Edits to a minibinder against a But2 domain protein

The target is the ubiquitin 3 binding protein But2 C-terminal domain-containing protein from Herpotrichiellaceae.

Target sequence: MDFIYILLGFFISSVLAQRYIPPKLGADDTGDITKPGPCPAYLPPFPDFEFAHLAIPVSQNKPDTAYPNTLTPYVTPLDVSMIFNFDIPRSRKGQLCVLEFFFPSQSQLSTSNFEFTGAFGEYTFSLSVWGGGAKEGNTTYHNQPLQSNPHSFPRIIHINPGHAWALGSTICAPGRFAVTMSSSNSSLRWFQDWNQCPIGLFITYDPEIP

Starting minibinder: MSEFVEVTIKGRTYRARFLDELGMVVLEQVDSPEGRAFLRRAHRVRREAKRAGRPFTAEDLRAVLREVFG

Here is the predicted structure of the unmutated complex.
């Protein structure tokens, strides 16, 4: 199961994402005079980042419905939350794992898009990190994995396009953990992508630690 | 229990937590380049305290906030 999701995510990343395989063409390259504007931030070169290998919505209004994996995660106020499974390989044990959310503006994107609505002037989302993960075809709002610690992430107070956020970090431990994203007042739907500007939730590795 | 720390620098308040049970440093609403620098420095300080047999304290975390954002 995990291997299949890893292969699908890896295939999308490696086939469609030409920009990071050769992170080349510095500022002195004159062959690309119409480059898109800059991204708010960049991922380190593959394979020094991780994407969610499974993204499962759960609905408070349909609490016994199990949904399939989606490539277009979405969160809606007081109803749909997203559960993102991350699988950390053994080779990363002891490195620094950083959870990041990349949110380019619409004008910075060329291979993705998003829909973002809510109370103007305040867009807030909550993140929870816990051990284990969602199971495709099985996880529902009612049976979703319990949070390992009720004092999880503080809420993200504002998410605005044109930014990337370093949310938190830990020393990498091999295995699965999940991030649940929810909101009381905002909707966000995006296509998880990194072919051009990265957009969405990622783990980035820093091998400098320990 | 983890303790929430704050430092105000030039009118901006920076907030961070250390969740000891998870070994996790959490940072509120900082752009990725500066946030990565803070998180790397925080975990280095934590590692050095651990090697020295000292606890990683709220004051250590506050000092890292001042160092990186001051």

All structures and effects described here are unverified predictions from a structural model.

The first step edits the binder's helix with p.Arg36Gln/p.Leu39Gln, producing essentially unaltered predicted binding. Gln36 replaces a salt bridge to target Glu100 with a hydrogen bond and loses the bond to target Tyr42. Gln39 still packs on target Gly168 and Ser169 and adds a hydrogen bond to the latter. Gains and losses may cancel, and the starting design remains the parent sequence.

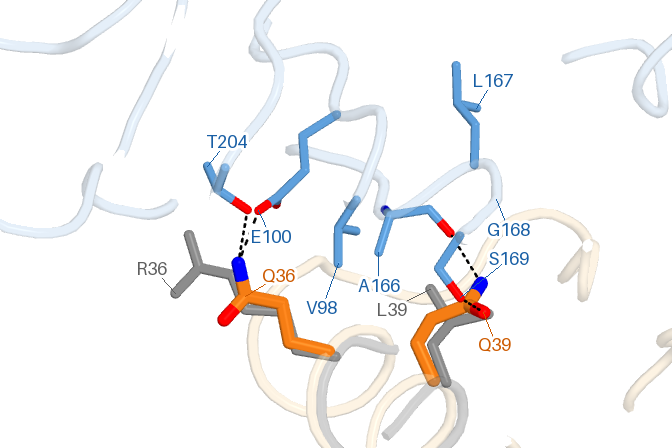
The p.Arg36Gln/p.Leu39Gln edits near target Glu100, Gly168 and Ser169, with old side chains gray, new ones orange and target residues blue. The close-ups each come from a single predicted structure, whose polar contacts are dashed; the text counts only contacts that most of the models share.

With p.Glu21Gln/p.Gly23Ala, predicted affinity sinks far below that of the parent sequence. No reliable pose emerges. Binder Glu21 has no stable contact to lose, whereas Gly23 bonds through its backbone to target Thr170. An added methyl could disturb this strand, but the edits cannot be separated.

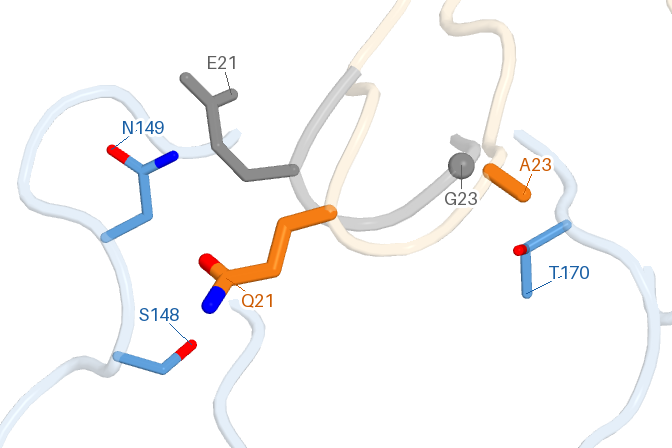
The p.Glu21Gln/p.Gly23Ala variant laid onto the parent's pose, near target Asn149 and Thr170.

In this model, p.Arg17Lys/p.Ser32Pro leaves the binder better at binding. Lys17 gives up the arginine's contact with target Pro154. In the helix, Ser32's hydrogen bonds to target Glu100 and Ala164 through Ala166 give way to proline packing on Ala41, Glu100, Ala164 and Trp165. A compact, rigid ring may suit this patch, although neither edit is tested alone. Both enter the parent sequence.

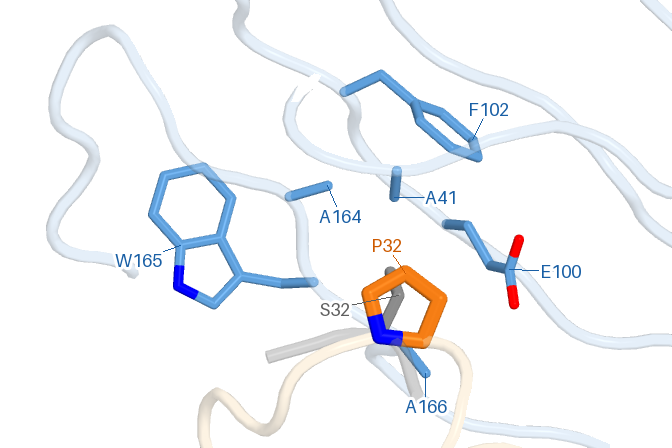
The p.Ser32Pro edit among target Ala41, Glu100, Ala164 and Trp165.

Next, p.Leu39Asp greatly weakens predicted binding. Leucine covers target Val98, Gly168 and Ser169, while aspartate reaches only Ser169, and binder Leu27 and Val30 lose their backbone bonds to the target strand. Since neutral glutamine is tolerated in the first step, the likely difficulty is burying a short, charged side chain.

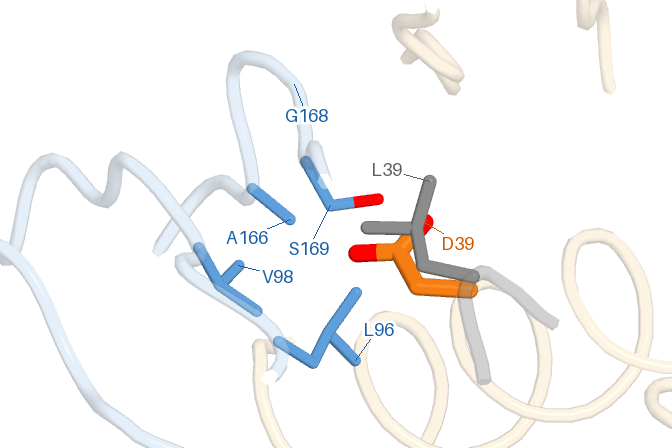
The p.Leu39Asp edit beside target Val98, Gly168 and Ser169.

Given p.Arg40Leu, the model expects sharply diminished binding. The binder cannot be placed with confidence. Leucine cannot reproduce the arginine's salt bridge to target Asp206 and is probably a poor partner for this acidic patch.

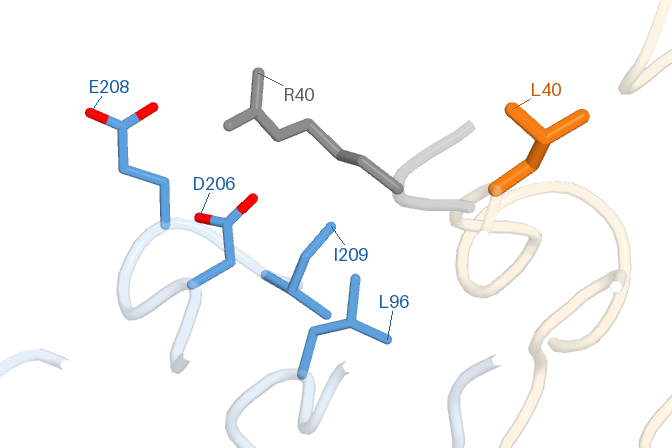
The p.Arg40Leu variant laid onto the parent's pose, near target Asp206 and Glu208.

The modelled interface of p.Arg36Leu/p.Arg44Glu is far worse than that of the parent sequence. Leu36 packs on target Tyr20 and Val98, forfeiting the Glu100 salt bridge and the bond to Tyr42's backbone. Position 44, previously without a stable partner, now touches target Ile209. Removing two positive charges near an acidic surface plausibly outweighs this packing.

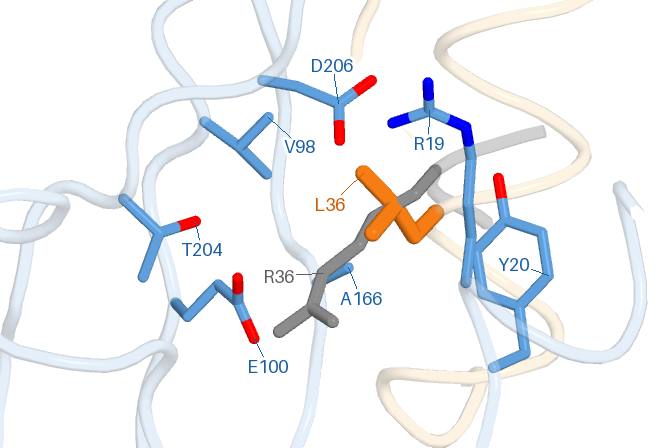
The p.Arg36Leu edit near target Tyr20, Val98 and Glu100.

What p.Glu21Asp produces is much the same predicted binding. The shorter loop residue keeps its charge and its packing on target His151, adding a hydrogen bond to it. That bond seems to be worth little, and the edit is not retained.

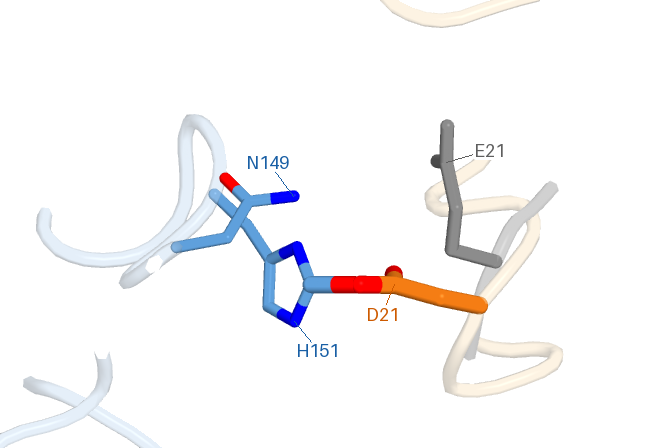
The p.Glu21Asp edit beside target Asn149 and His151.

The p.Leu19Pro variant's computed affinity falls well below that of the parent sequence. Leucine only grazes target His151 and Ser152, so losing those contacts hardly explains the drop. Proline lacks an amide hydrogen and may distort the binder's second strand; farther away, binder His43 loses its bond to the backbone of target Ser169.

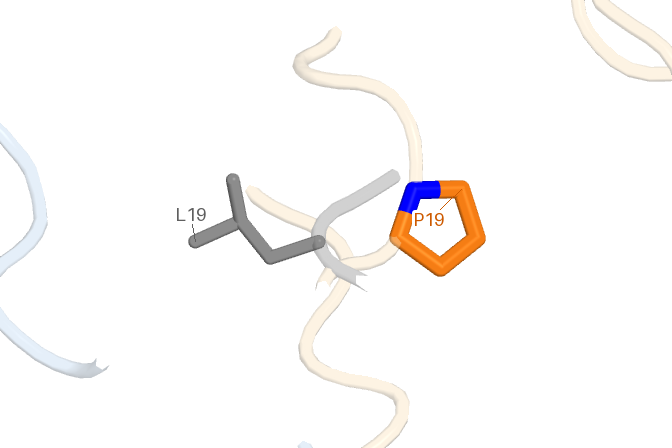
The p.Leu19Pro edit, with the old binder laid onto the new pose and no target residue close enough to draw.

In the model, p.Leu27Met/p.Arg44Leu leaves the binder much worse at binding. Met27 preserves the strand's backbone pairing with target Leu167, Leu44 gains contact with target Ile209, and binder Pro32 slips off target Glu100. These modest changes do not account for so large an effect.

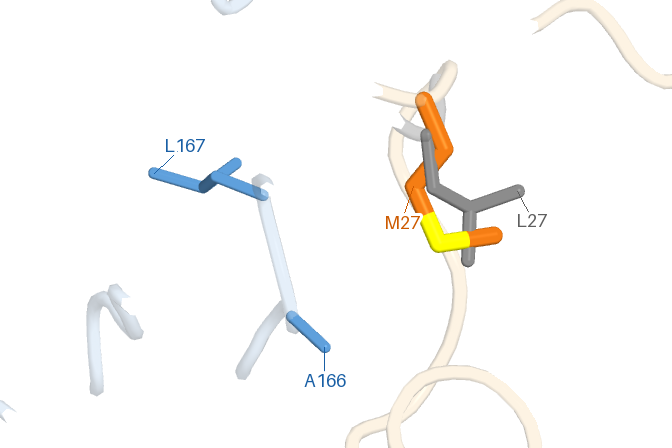
The p.Leu27Met edit beside target Ala166 and Leu167.

The pair p.Gly23Ala/p.Val26Lys is predicted to weaken binding severely. Ala23 makes a backbone bond to target Thr170. Lys26 keeps valine's contacts with target Phe153 and Pro154 and adds bonds to the backbones of Pro150 and Ser152, but binder His43 loses its bond to the target's Ser169 backbone. Strain from alanine or a charge on a hydrophobic patch could be responsible.

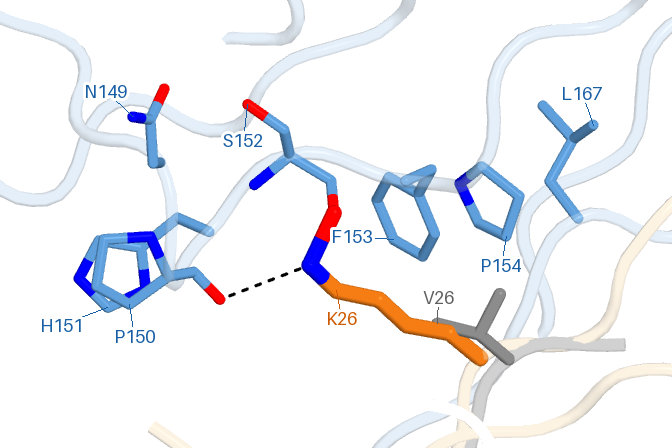
The p.Val26Lys edit near target Pro150, Ser152, Phe153 and Pro154.

Given p.Glu21Leu/p.Met24Arg, expected binding is greatly diminished. No dependable pose remains to compare with the parent sequence, where Glu21 rests on target His151 and Met24 on target Phe153. Arginine may be unwelcome at methionine's nonpolar site, though the loop edit could also contribute.

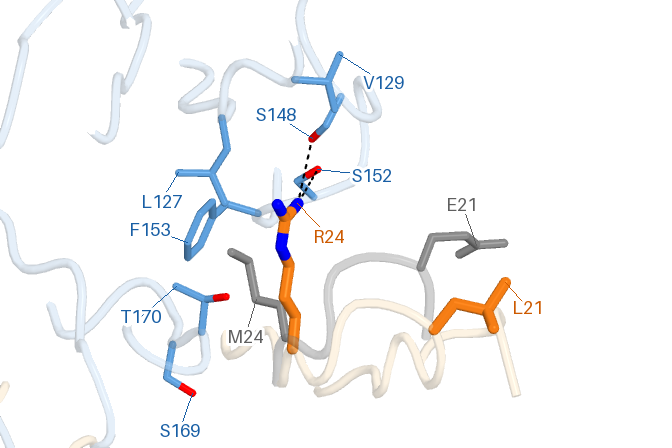
The p.Glu21Leu/p.Met24Arg edits, with target Val129, Ser152, Phe153 and Thr170.

For p.Pro32Leu, the predicted interface is worse than that of the parent sequence. Leucine keeps proline's partners, adds target Phe102 and Ala166, and restores a backbone bond to Ala164, while binder Val26 leaves target Pro154. Extra bulk may shift the binder, or proline's rigidity may matter more than added contact.

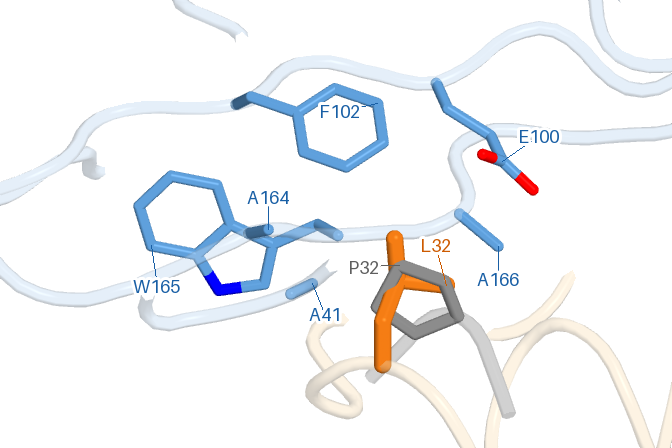
The p.Pro32Leu edit among target Ala41, Phe102, Ala164 and Trp165.

What p.Arg40Glu produces is weaker predicted binding. The salt bridge to target Asp206 becomes a close approach of two negative charges. Together with the leucine result, this suggests a need for positive charge here, although the contacts do not explain why glutamate costs less than leucine.

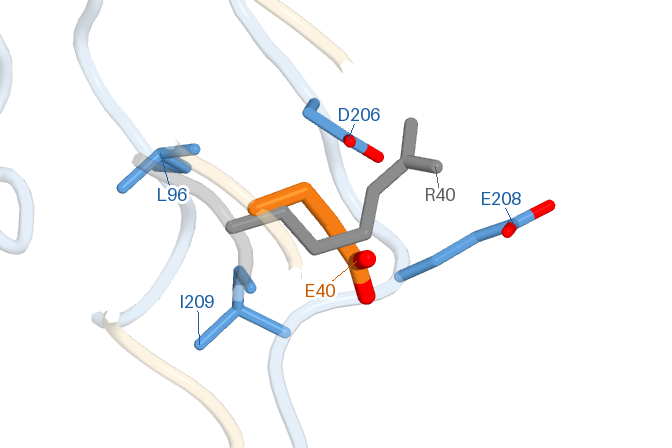
The p.Arg40Glu edit near target Asp206 and Glu208.

The modelled affinity of p.Leu27Val/p.Pro32Tyr drops below that of the parent sequence. Val27 stays paired with target Leu167 and adds a backbone bond to Arg155. Tyr32 gains a backbone bond to target Ala164 but loses Trp165, and binder Val30 unpairs from target Ala166. This is consistent with a large residue fitting poorly at position 32, though valine may share responsibility.

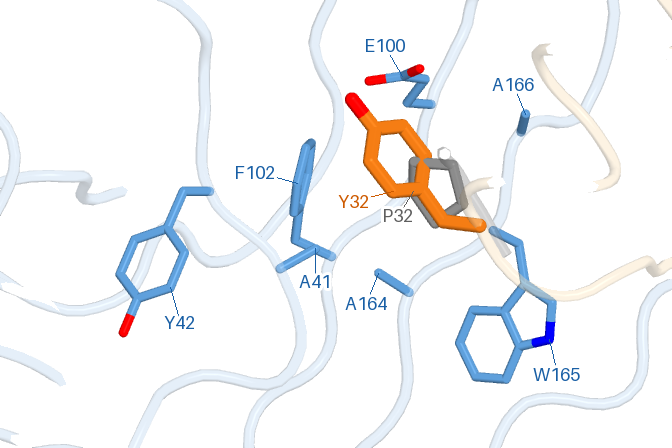
The p.Pro32Tyr edit near target Ala41, Glu100, Ala164 and Trp165.

In this model, p.Arg47Tyr leaves the binder far less able to bind. Tyrosine still packs on target Pro210 but loses arginine's hydrogen bond to that residue's backbone. The stiff ring may be unable to position its hydroxyl as a substitute.

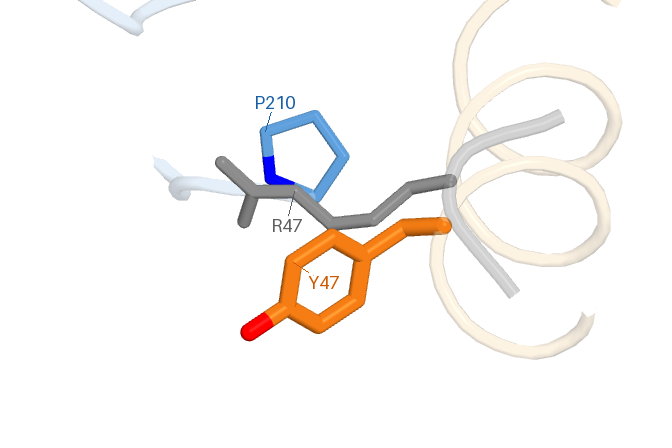
The p.Arg47Tyr edit beside target Pro210.

At the same helical position, p.Arg47Asn improves predicted binding. Asparagine keeps both the packing and the hydrogen bond with target Pro210, while binder Leu19 and Met24 gain contact with target Phe153 and Val129, respectively. A shorter donor may let the binder settle more closely, and charge appears unnecessary here. The edit joins the parent sequence.

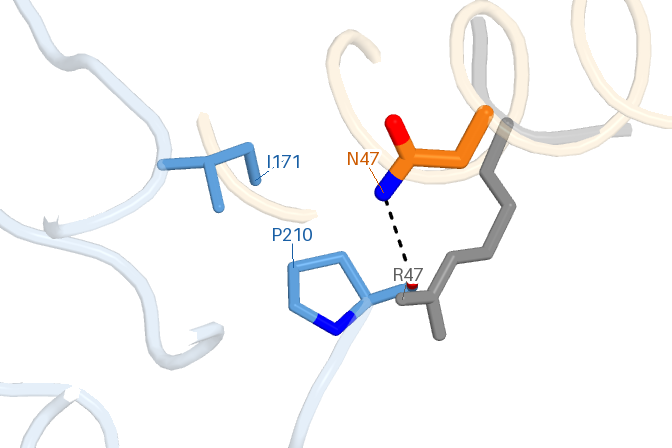
The p.Arg47Asn edit beside target Ile171 and Pro210.

Given p.Glu28Trp/p.Arg36Met, the model expects substantially diminished binding. Trp28 packs on target Arg155 and Ile156, where glutamate only brushes Arg155. Met36 lies against target Val98 and Asp206 but abandons the bonds to Glu100 and Tyr42. As with Leu36, nonpolar packing seems a poor exchange for these bonds, although both variants carry a second edit.

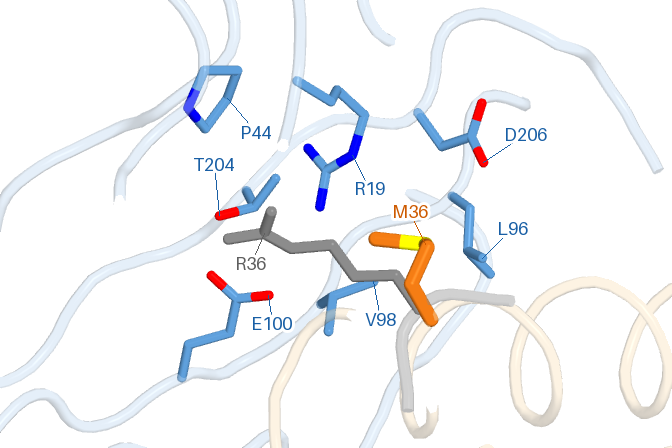
The p.Arg36Met edit near target Val98, Glu100 and Asp206.

The best design overall carries p.Arg17Lys/p.Ser32Pro/p.Arg47Asn. It has a confidently modelled interface and is predicted to bind far better than the starting design.

Final minibinder: MSEFVEVTIKGRTYRAKFLDELGMVVLEQVDPPEGRAFLRRAHRVRNEAKRAGRPFTAEDLRAVLREVFG

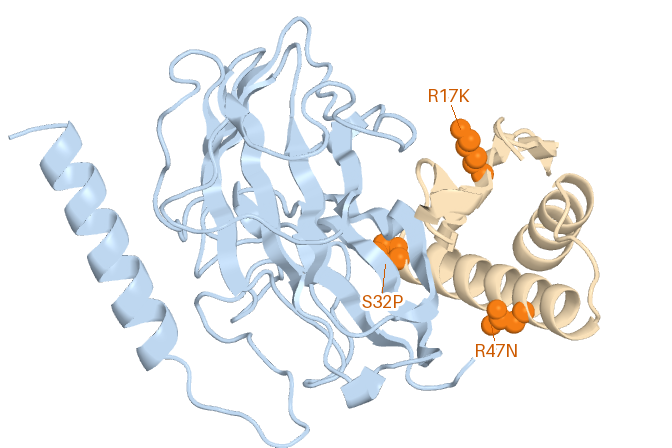
The final complex, with the target pale blue, the binder pale orange and side chains that differ from the start as orange spheres.

The predictions favor a binder that pairs the backbones of Val25, Leu27 and Val30 with target Ser169, Leu167 and Ala166, while nonpolar Leu19, Met24 and Val26 cover target Phe153. Along the binder's helix, they favor compact proline at 32, an uncharged residue at 39, and arginine at 40 facing target Asp206 and Glu208. Position 36 appears to need a polar partner for target Glu100, either arginine or possibly glutamine. Binder His43, never edited, bonds to target Ser169, and position 47 does best with a short hydrogen-bond donor for target Pro210.

The predictions disfavor proline at binder position 19, bulk at 32, aspartate at 39, leucine or glutamate at 40, and tyrosine at 47. On the weaker evidence of paired edits, they also disfavor replacing Gly23 or Arg44, placing positive charges at 24 or 26, and making 36 hydrophobic. Added contacts offer little predicted benefit when existing ones are disturbed.